User: The site is a helical surface where small side chains such as alanine, glycine and valine lie among charged ones. How does a binder cover the nonpolar parts while keeping those charges satisfied? The target is a sequence from Rhodobacterales succinate dehydrogenase, possibly a single domain, and the binder is a nanobody.

Target: MRRVTLIIASLAALGACSELSAEGDRIARASAKGVVNGVVANQFPGMNVAPITDCIIDNAAISEVYMIAEAAVVGPTPATSQLILDIAQRPATVECAANTALDSVLLGVR

Starting nanobody: QVQLVESGGGLVQAGGSLRLSCAASGFTSDILSVHWYRQAPGKEREWVAAIFTILGITHYADSVKGRFTISRDNAKNTVYLQMNSLKPEDTAVYYCNVVTVDEDGNFDDYWGQGTQVTVSA

The predicted pose of the binder on its target:
């Protein structure tokens, strides 16, 4: 049985922004990046997936980032992979990935 | 450089309590989680409990749920395992496992040397 046992009330009401720290967000984003890298790399072996990962994290809601980050510790589930794919398909994520590819071509000419 | 120091093990009668400590120092990457594992003689190492630094979320194996509590003292960078209502089947070497993450999303883990817990009938 794996369950999130920290109820918002038990940690000084996590429903307020004052309960989240920049350190917690940084750790969560770094951890989520690691999980997304693993999931995306399985889909595209041999490709540099870091730009796609950054786009996915940048276009995820903070609650989604924390959910993905938890998978680094408890292990990814099919729900984790589906969430990552859902975020990847958002128009903002697709635009981010397309712009990153375009920037790579234009900056590389430099 | 990285040091994990476990303490608090010992001999206790069934029904008793012990508090294990894991003191972490020398880490340059962020600590994502701290886990306790245990290994009884002749058995595979089994996971016991975990605490995420993110929101202090905790998880427990079914065999210890309701009896063990994992907690963290951020000021001392120390994680505890409070073990209550101990049973002879809790007899094992208990290991602290620290998981880190860097800016690029690379995970590493570190293990302590273990502390013996013996619960007599």
């Amino acid at each position: 049985m794996r369950r999130v046992t920290l109820i918002i009330a038990s940690l000084a009401a996590l429903g307020a922004c004052s309960e989240l720290s920049a350190e917690g967000d940084r750790i969560a984003r770094a951890s989520a990046k690691g999980v997304v890298n693993g999931v995306v790399a399985n889909q595209f072996p041999g490709m540099n997936v870091a730009p796609i990962t950054d786009c996915i994290i940048d276009n995820a809601a903070i609650s989604e980032v924390y959910m993905i980050a938890e998978a680094a510790v408890v292990g990814p589930t099919p729900a984790t992979s589906q969430l990552i794919l859902d975020i990847a398909q958002r128009p903002a994520t697709v635009e981010c990935a397309a712009n990153t590819a375009l920037d790579s071509v234009l900056l590389g000419v430099r | 450089q990285v040091q994990l120091v476990e303490s608090g093990g010992g001999l206790v009668q069934a029904g008793g309590s012990l508090r294990l400590s894991c003191a972490a120092s020398g880490f340059t990457s962020d600590i994502l989680s701290v886990h306790w594992y245990r290994q009884a003689p002749g058995k595979e190492r089994e996971w016991v409990a975990a605490i995420f630094t993110i929101l202090g979320i905790t998880h427990y194996a079914d065999s210890v749920k309701g009896r063990f509590t994992i907690s963290r003292d951020n000021a001392k960078n120390t994680v505890y395992l409070q073990m209550n209502s101990l049973k002879p089947e809790d007899t094992a070497v208990y290991y602290c496992n620290v998981v880190t993450v860097d800016e690029d999303g690379n995970f590493d883990d570190y293990w302590g040397q273990g502390t013996q817990v013996t619960v007599s009938a």

Model: That depends on how the nanobody's three loops, CDR1 to CDR3, fit the helices. Every structure and binding effect here is computed rather than measured. Residues are numbered sequentially along each chain, not by an antibody scheme. Each variant is built on and compared with the incumbent, the best design so far.

User: Does Glu103Trp, in CDR3, do anything to binding at all?

Model: Yes, it is predicted to weaken it. Glu103 only grazes the target's Lys33, and with tryptophan no reliable binding arrangement emerges. A large indole may suit this charged edge poorly.

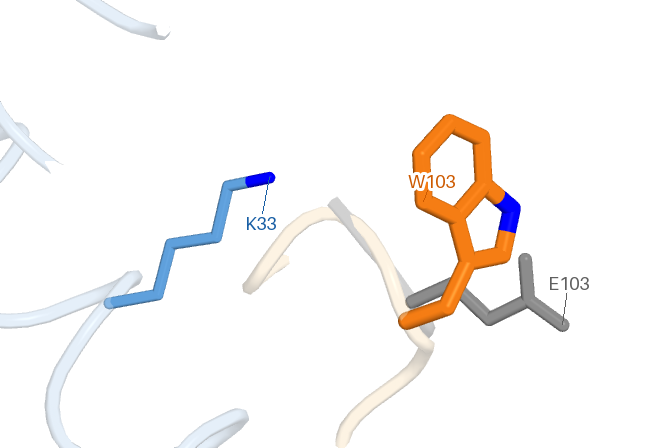
Glu103Trp near target Lys33, with the old side chain gray, the new one orange and target residues blue. Dashes in these pictures mark polar contacts in a single prediction; the discussion ignores those that don't recur across predictions.

User: Is the CDR2 variant Thr58Val predicted to bind more strongly?

Model: No, it appears comparable. Neither residue keeps a stable contact with the target, so swapping a hydroxyl for a methyl probably matters little. The starting design remains the incumbent.

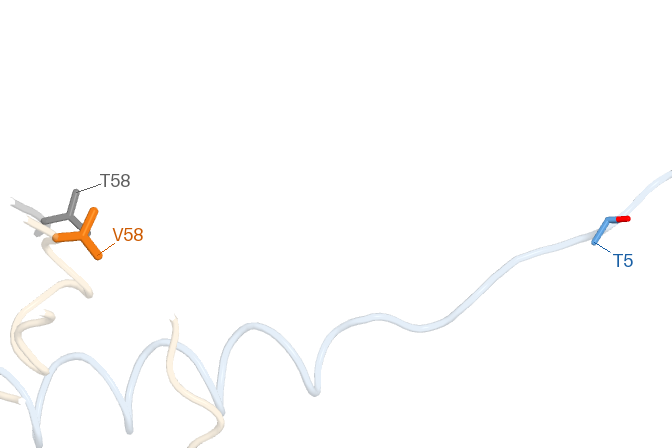
Thr58Val, shown with target Thr5.

User: Is Phe52Lys+Gly105Tyr, in CDR2 and CDR3, deleterious to binding?

Model: Yes, it is predicted to be deleterious. Phe52 rests against the target's Glu70 and Val73, while Gly105 skims its Ala30, Lys33 and Gly34. The variant cannot be placed with confidence. Burying a charge or crowding CDR3 could be responsible, but the two are not separated.

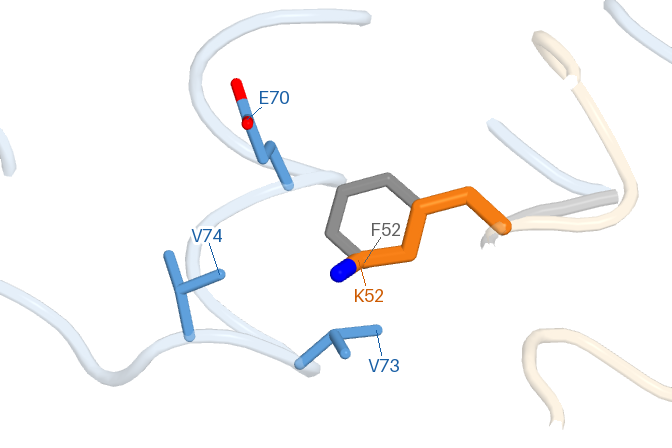
Phe52Lys with target Glu70, Val73 and Val74, the variant laid onto the earlier design's pose.

User: Does Gly56Phe, in CDR2, affect binding?

Model: Not really, it is modelled as neutral. Like the glycine, the ring finds no lasting partner on the target, so its extra nonpolar surface apparently goes unused. It is not kept.

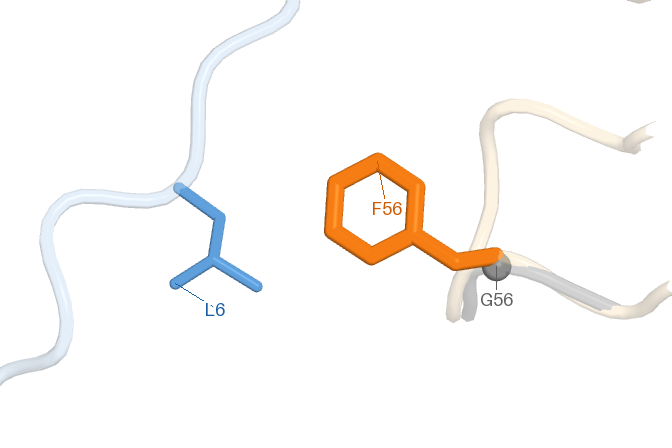
Gly56Phe with target Leu6, the old binder laid onto the new pose.

User: Is Leu32Phe, in CDR1, expected to bind more strongly?

Model: No, it is expected to bind more weakly. Leu32 nestles against the target's Ser31 and Val73, whereas phenylalanine leaves the docking uncertain. A broad, rigid ring may not fit between the helices.

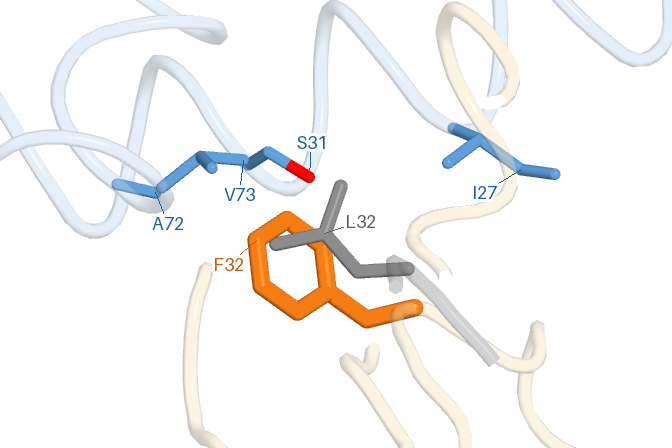
Leu32Phe with target Ile27, Ser31, Ala72 and Val73.

User: Does Gly56Asp+Gly105Glu harm binding?

Model: Yes, the prediction is that it does. Gly56 has no regular contact, and Gly105 lightly brushes the target around Lys33. Glutamate might seem a partner for that lysine, yet no dependable complex results. Either the added charge or the lost glycine flexibility could be the cause.

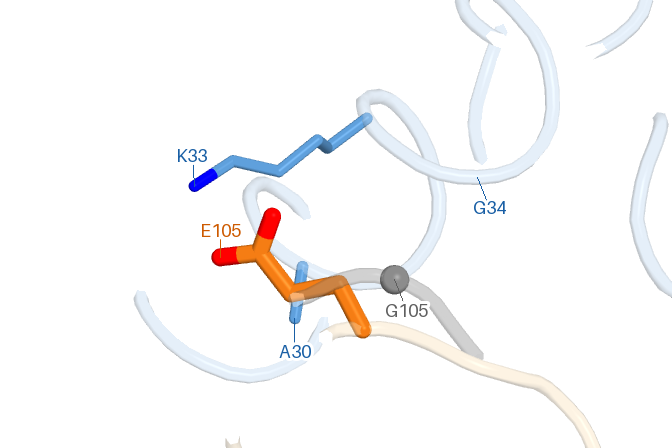
Gly105Glu with target Ala30, Lys33 and Gly34, the variant laid onto the earlier design's pose.

User: Does Ser33Arg, in CDR1, make any difference?

Model: Yes, it weakens predicted binding. Ser33 sits against the target's Val73, and with arginine the nanobody has no well-defined position. The space there is probably too tight for a long, charged side chain.

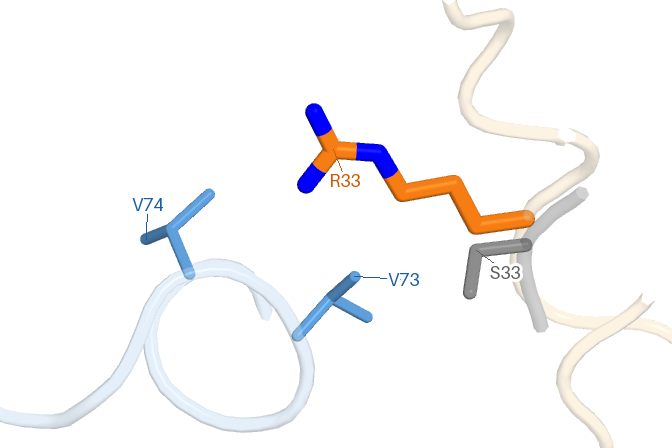
Ser33Arg with target Val73 and Val74.

User: Is Leu32Met+Leu55Arg, in CDR1 and CDR2, predicted to bind more strongly?

Model: Yes, it appears to, and it becomes the incumbent. The nanobody shifts on the target. Met32 keeps leucine's contact with target Ser31 and trades Val73 for Ala72. Arg55 still lies against target Tyr66 but gives up Leu20. Flexible methionine may fit where phenylalanine does not, and arginine can lean on an aromatic ring with its charge exposed, but neither change can be credited alone.

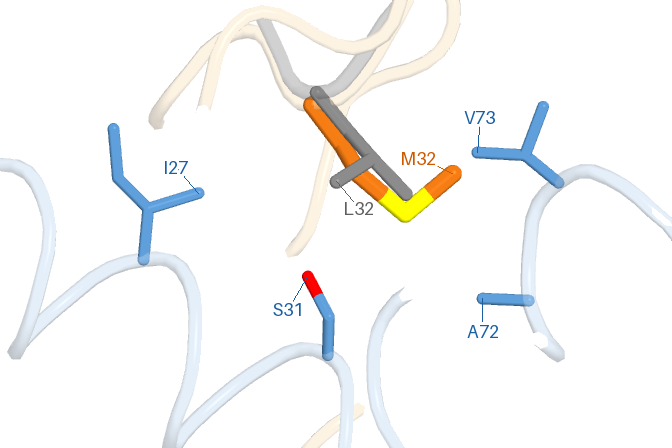
Leu32Met with target Ile27, Ser31, Ala72 and Val73.

User: Is Ser33Gly+Phe107Tyr, in CDR1 and CDR3, deleterious?

Model: Yes, according to the prediction. Tyr107 retains phenylalanine's contacts with the target's Ser31, Gly34 and Ala72 and adds hydrogen bonds to the backbone of Ser31 and Val35. Gly33 loses serine's now faint touch on target Val73. That loss or the cost of burying a hydroxyl may outweigh the new bonds.

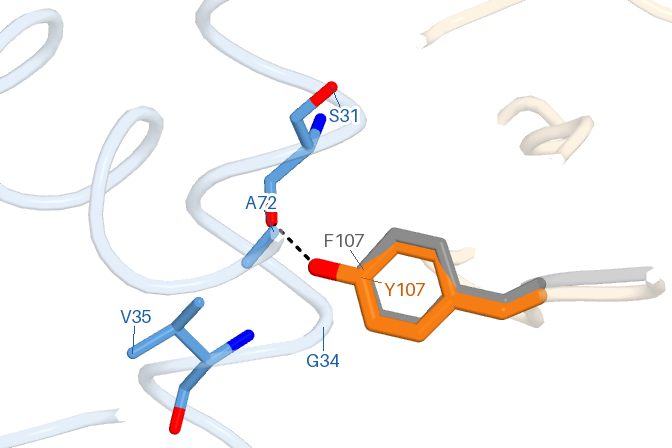
Phe107Tyr with target Ser31, Gly34, Val35 and Ala72.

User: Does Arg55His+Phe107Arg do anything to binding?

Model: Yes, it is computed to weaken it. The binder moves, and His55 stays against target Tyr66 while adding a hydrogen bond to it. Arg107 hydrogen-bonds to the backbone of target Ala72 but loses the ring's snug fit against Ser31, Gly34 and Ala72. That lost fit is a plausible cause, though histidine may contribute.

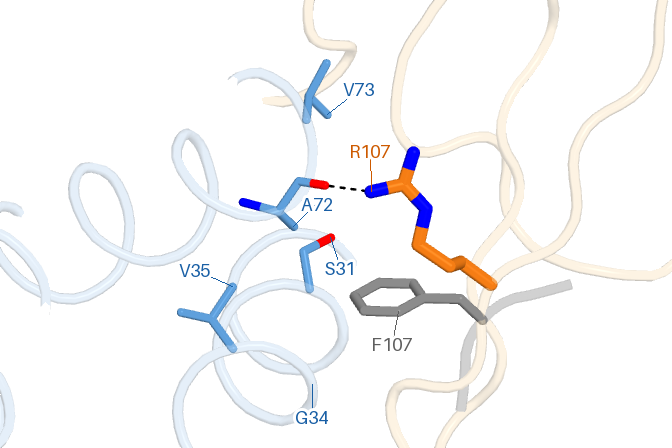
Phe107Arg with target Ser31, Gly34, Val35, Ala72 and Val73.

User: Is Phe52Pro+Gly105Arg predicted to bind more strongly?

Model: No, it appears to bind far more weakly. In the incumbent, Phe52 covers the target's Ala69, Glu70 and Val73, and Gly105 just reaches Ala30, Lys33 and Gly34. The variant has no convincing placement. Proline may distort the backbone at the base of CDR2, or arginine may be crowded and repelled near target Lys33.

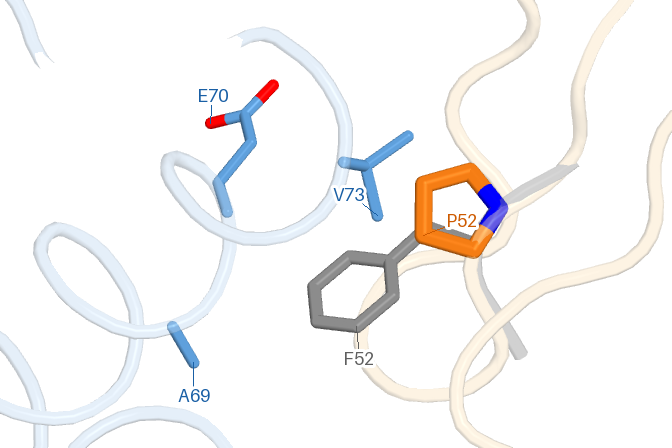
Phe52Pro with target Ala69, Glu70 and Val73, the variant laid onto the earlier design's pose.

User: Is Phe52Gly deleterious to binding?

Model: No, it is predicted to be highly advantageous, and it joins Met32 and Arg55 in the new incumbent. Of the ring's contacts with target Ala69, Glu70 and Val73, glycine keeps only a trace of the last. The nanobody shifts, and its Met32 leaves target Ser31. Lost contacts do not explain a gain, but removing the ring may let the loops settle better. The earlier lysine and proline are both bulkier than glycine, and both come with a change at Gly105.

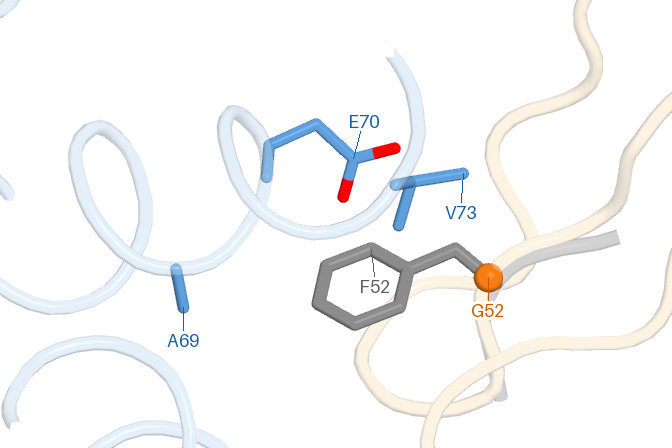
Phe52Gly with target Ala69, Glu70 and Val73.

User: Does Ser33Thr affect binding?

Model: Yes, it greatly weakens it in the prediction. Threonine contacts target Val73 just as serine does. Elsewhere, the binder's Met32 regains target Ser31, and its Asp104 forms a backbone hydrogen bond with target Asn37. These contacts do not account for the drop, though the extra methyl may disturb a close fit.

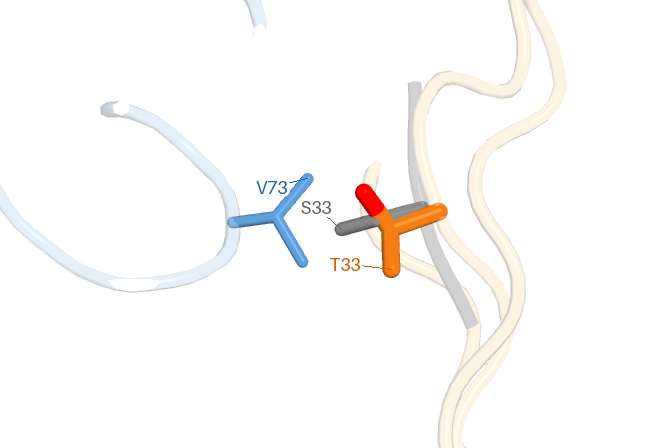
Ser33Thr with target Val73.

User: Is Phe107Leu expected to bind more strongly?

Model: No, it is expected to bind more weakly. Leucine fails to hold the ring's contacts with target Ser31, Gly34 and Ala72, suggesting that this shallow patch needs a flat side chain with more reach. The binder's Met32 again touches target Ser31, while its Asp30 comes near the like-charged target Glu23.

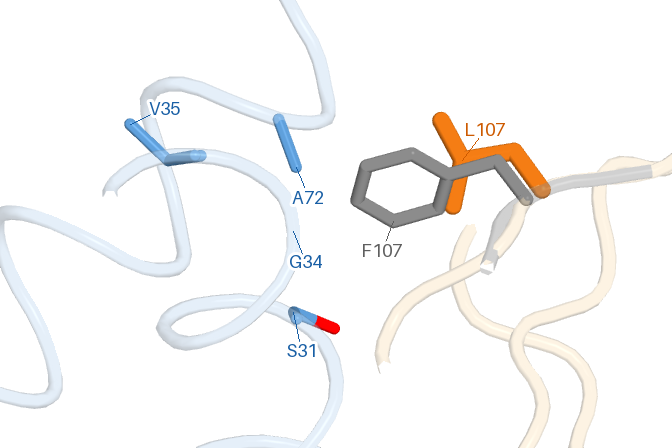
Phe107Leu with target Ser31, Gly34, Val35 and Ala72.

User: Is Ile54Tyr+Asp102Ile, in CDR2 and CDR3, deleterious?

Model: Yes, it is predicted to be severely so. Ile54 fits among the target's Ile27, Ala28 and Tyr66, whereas tyrosine meets Gly24 instead. Position 102 only grazes target Ala30 either way, and the binder's Met32 recovers target Ser31. Losing isoleucine's nonpolar fit is the likelier cause, although it is not tested alone.

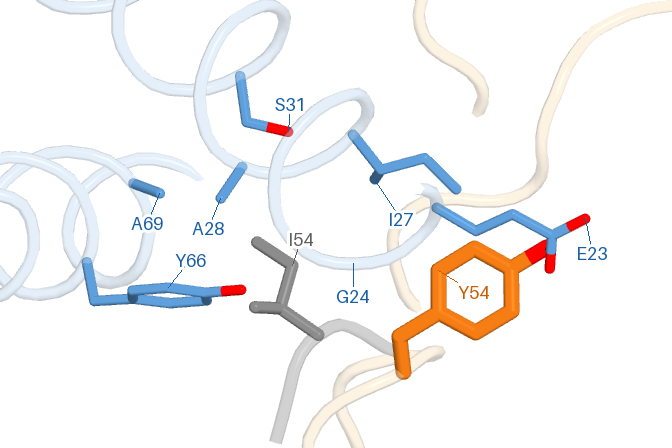
Ile54Tyr with target Glu23, Gly24, Ile27, Ala28, Ser31, Tyr66 and Ala69.

User: Does Glu103Asp do anything to binding?

Model: Not really, it is predicted to be neutral, so the incumbent stands. Both residues make a backbone hydrogen bond with target Lys33. Keeping that bond and the charge probably explains why shortening the side chain is tolerated, whereas tryptophan in the starting design is not.

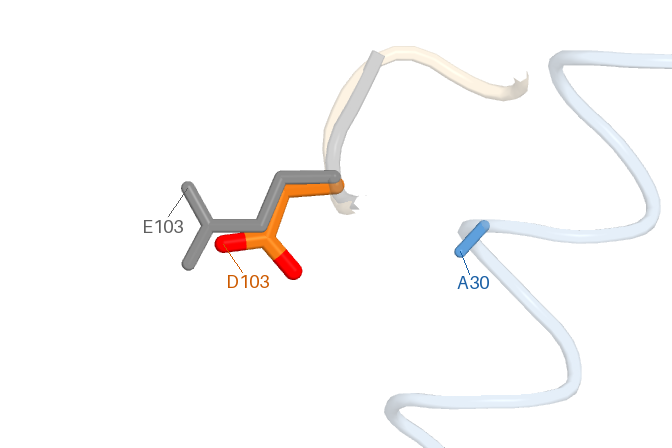
Glu103Asp, shown with target Ala30.

User: Which design comes out best overall?

Model: The one carrying Leu32Met+Phe52Gly+Leu55Arg. It is predicted to bind far better than the starting nanobody, with a confidently modelled interface.

Final nanobody: QVQLVESGGGLVQAGGSLRLSCAASGFTSDIMSVHWYRQAPGKEREWVAAIGTIRGITHYADSVKGRFTISRDNAKNTVYLQMNSLKPEDTAVYYCNVVTVDEDGNFDDYWGQGTQVTVSA

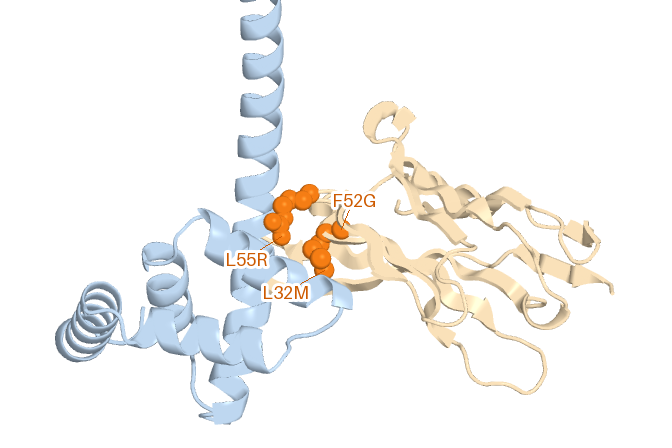
The whole final complex, with the target pale blue, the binder pale orange and side chains that differ from the start as orange spheres.

User: What does this target want from a binder?

Model: The predictions favor close, mostly nonpolar coverage of its helices. In CDR3, aromatic Phe107 covers target Ser31, Gly34 and Ala72, with Val101 against Ala30. In CDR2, branched Ile54 fits target Ile27, Ala28 and Tyr66. Around target Val73, they favor flexible Met32 and small Ser33 beside His35, with room left by Gly52.

Polar residues complete the modelled interface. The binder's Asp30 forms a salt bridge with target Arg26, its Arg55 lies against Tyr66, and its acidic residue 103 makes a backbone hydrogen bond with Lys33. The binder's His59 hydrogen-bonds to target Glu70, which Ile57 also touches.

The predictions argue against large rings at binder positions 32 and 103, anything bigger than serine at 33, and leucine at 107. Replacing Ile54 or Gly105, or putting a polar group at 107, also looks unfavorable, though only in paired changes. Nonpolar substitutions at 56 and 58 offer no predicted gain, and extra hydrogen bonds are no guarantee of a better fit.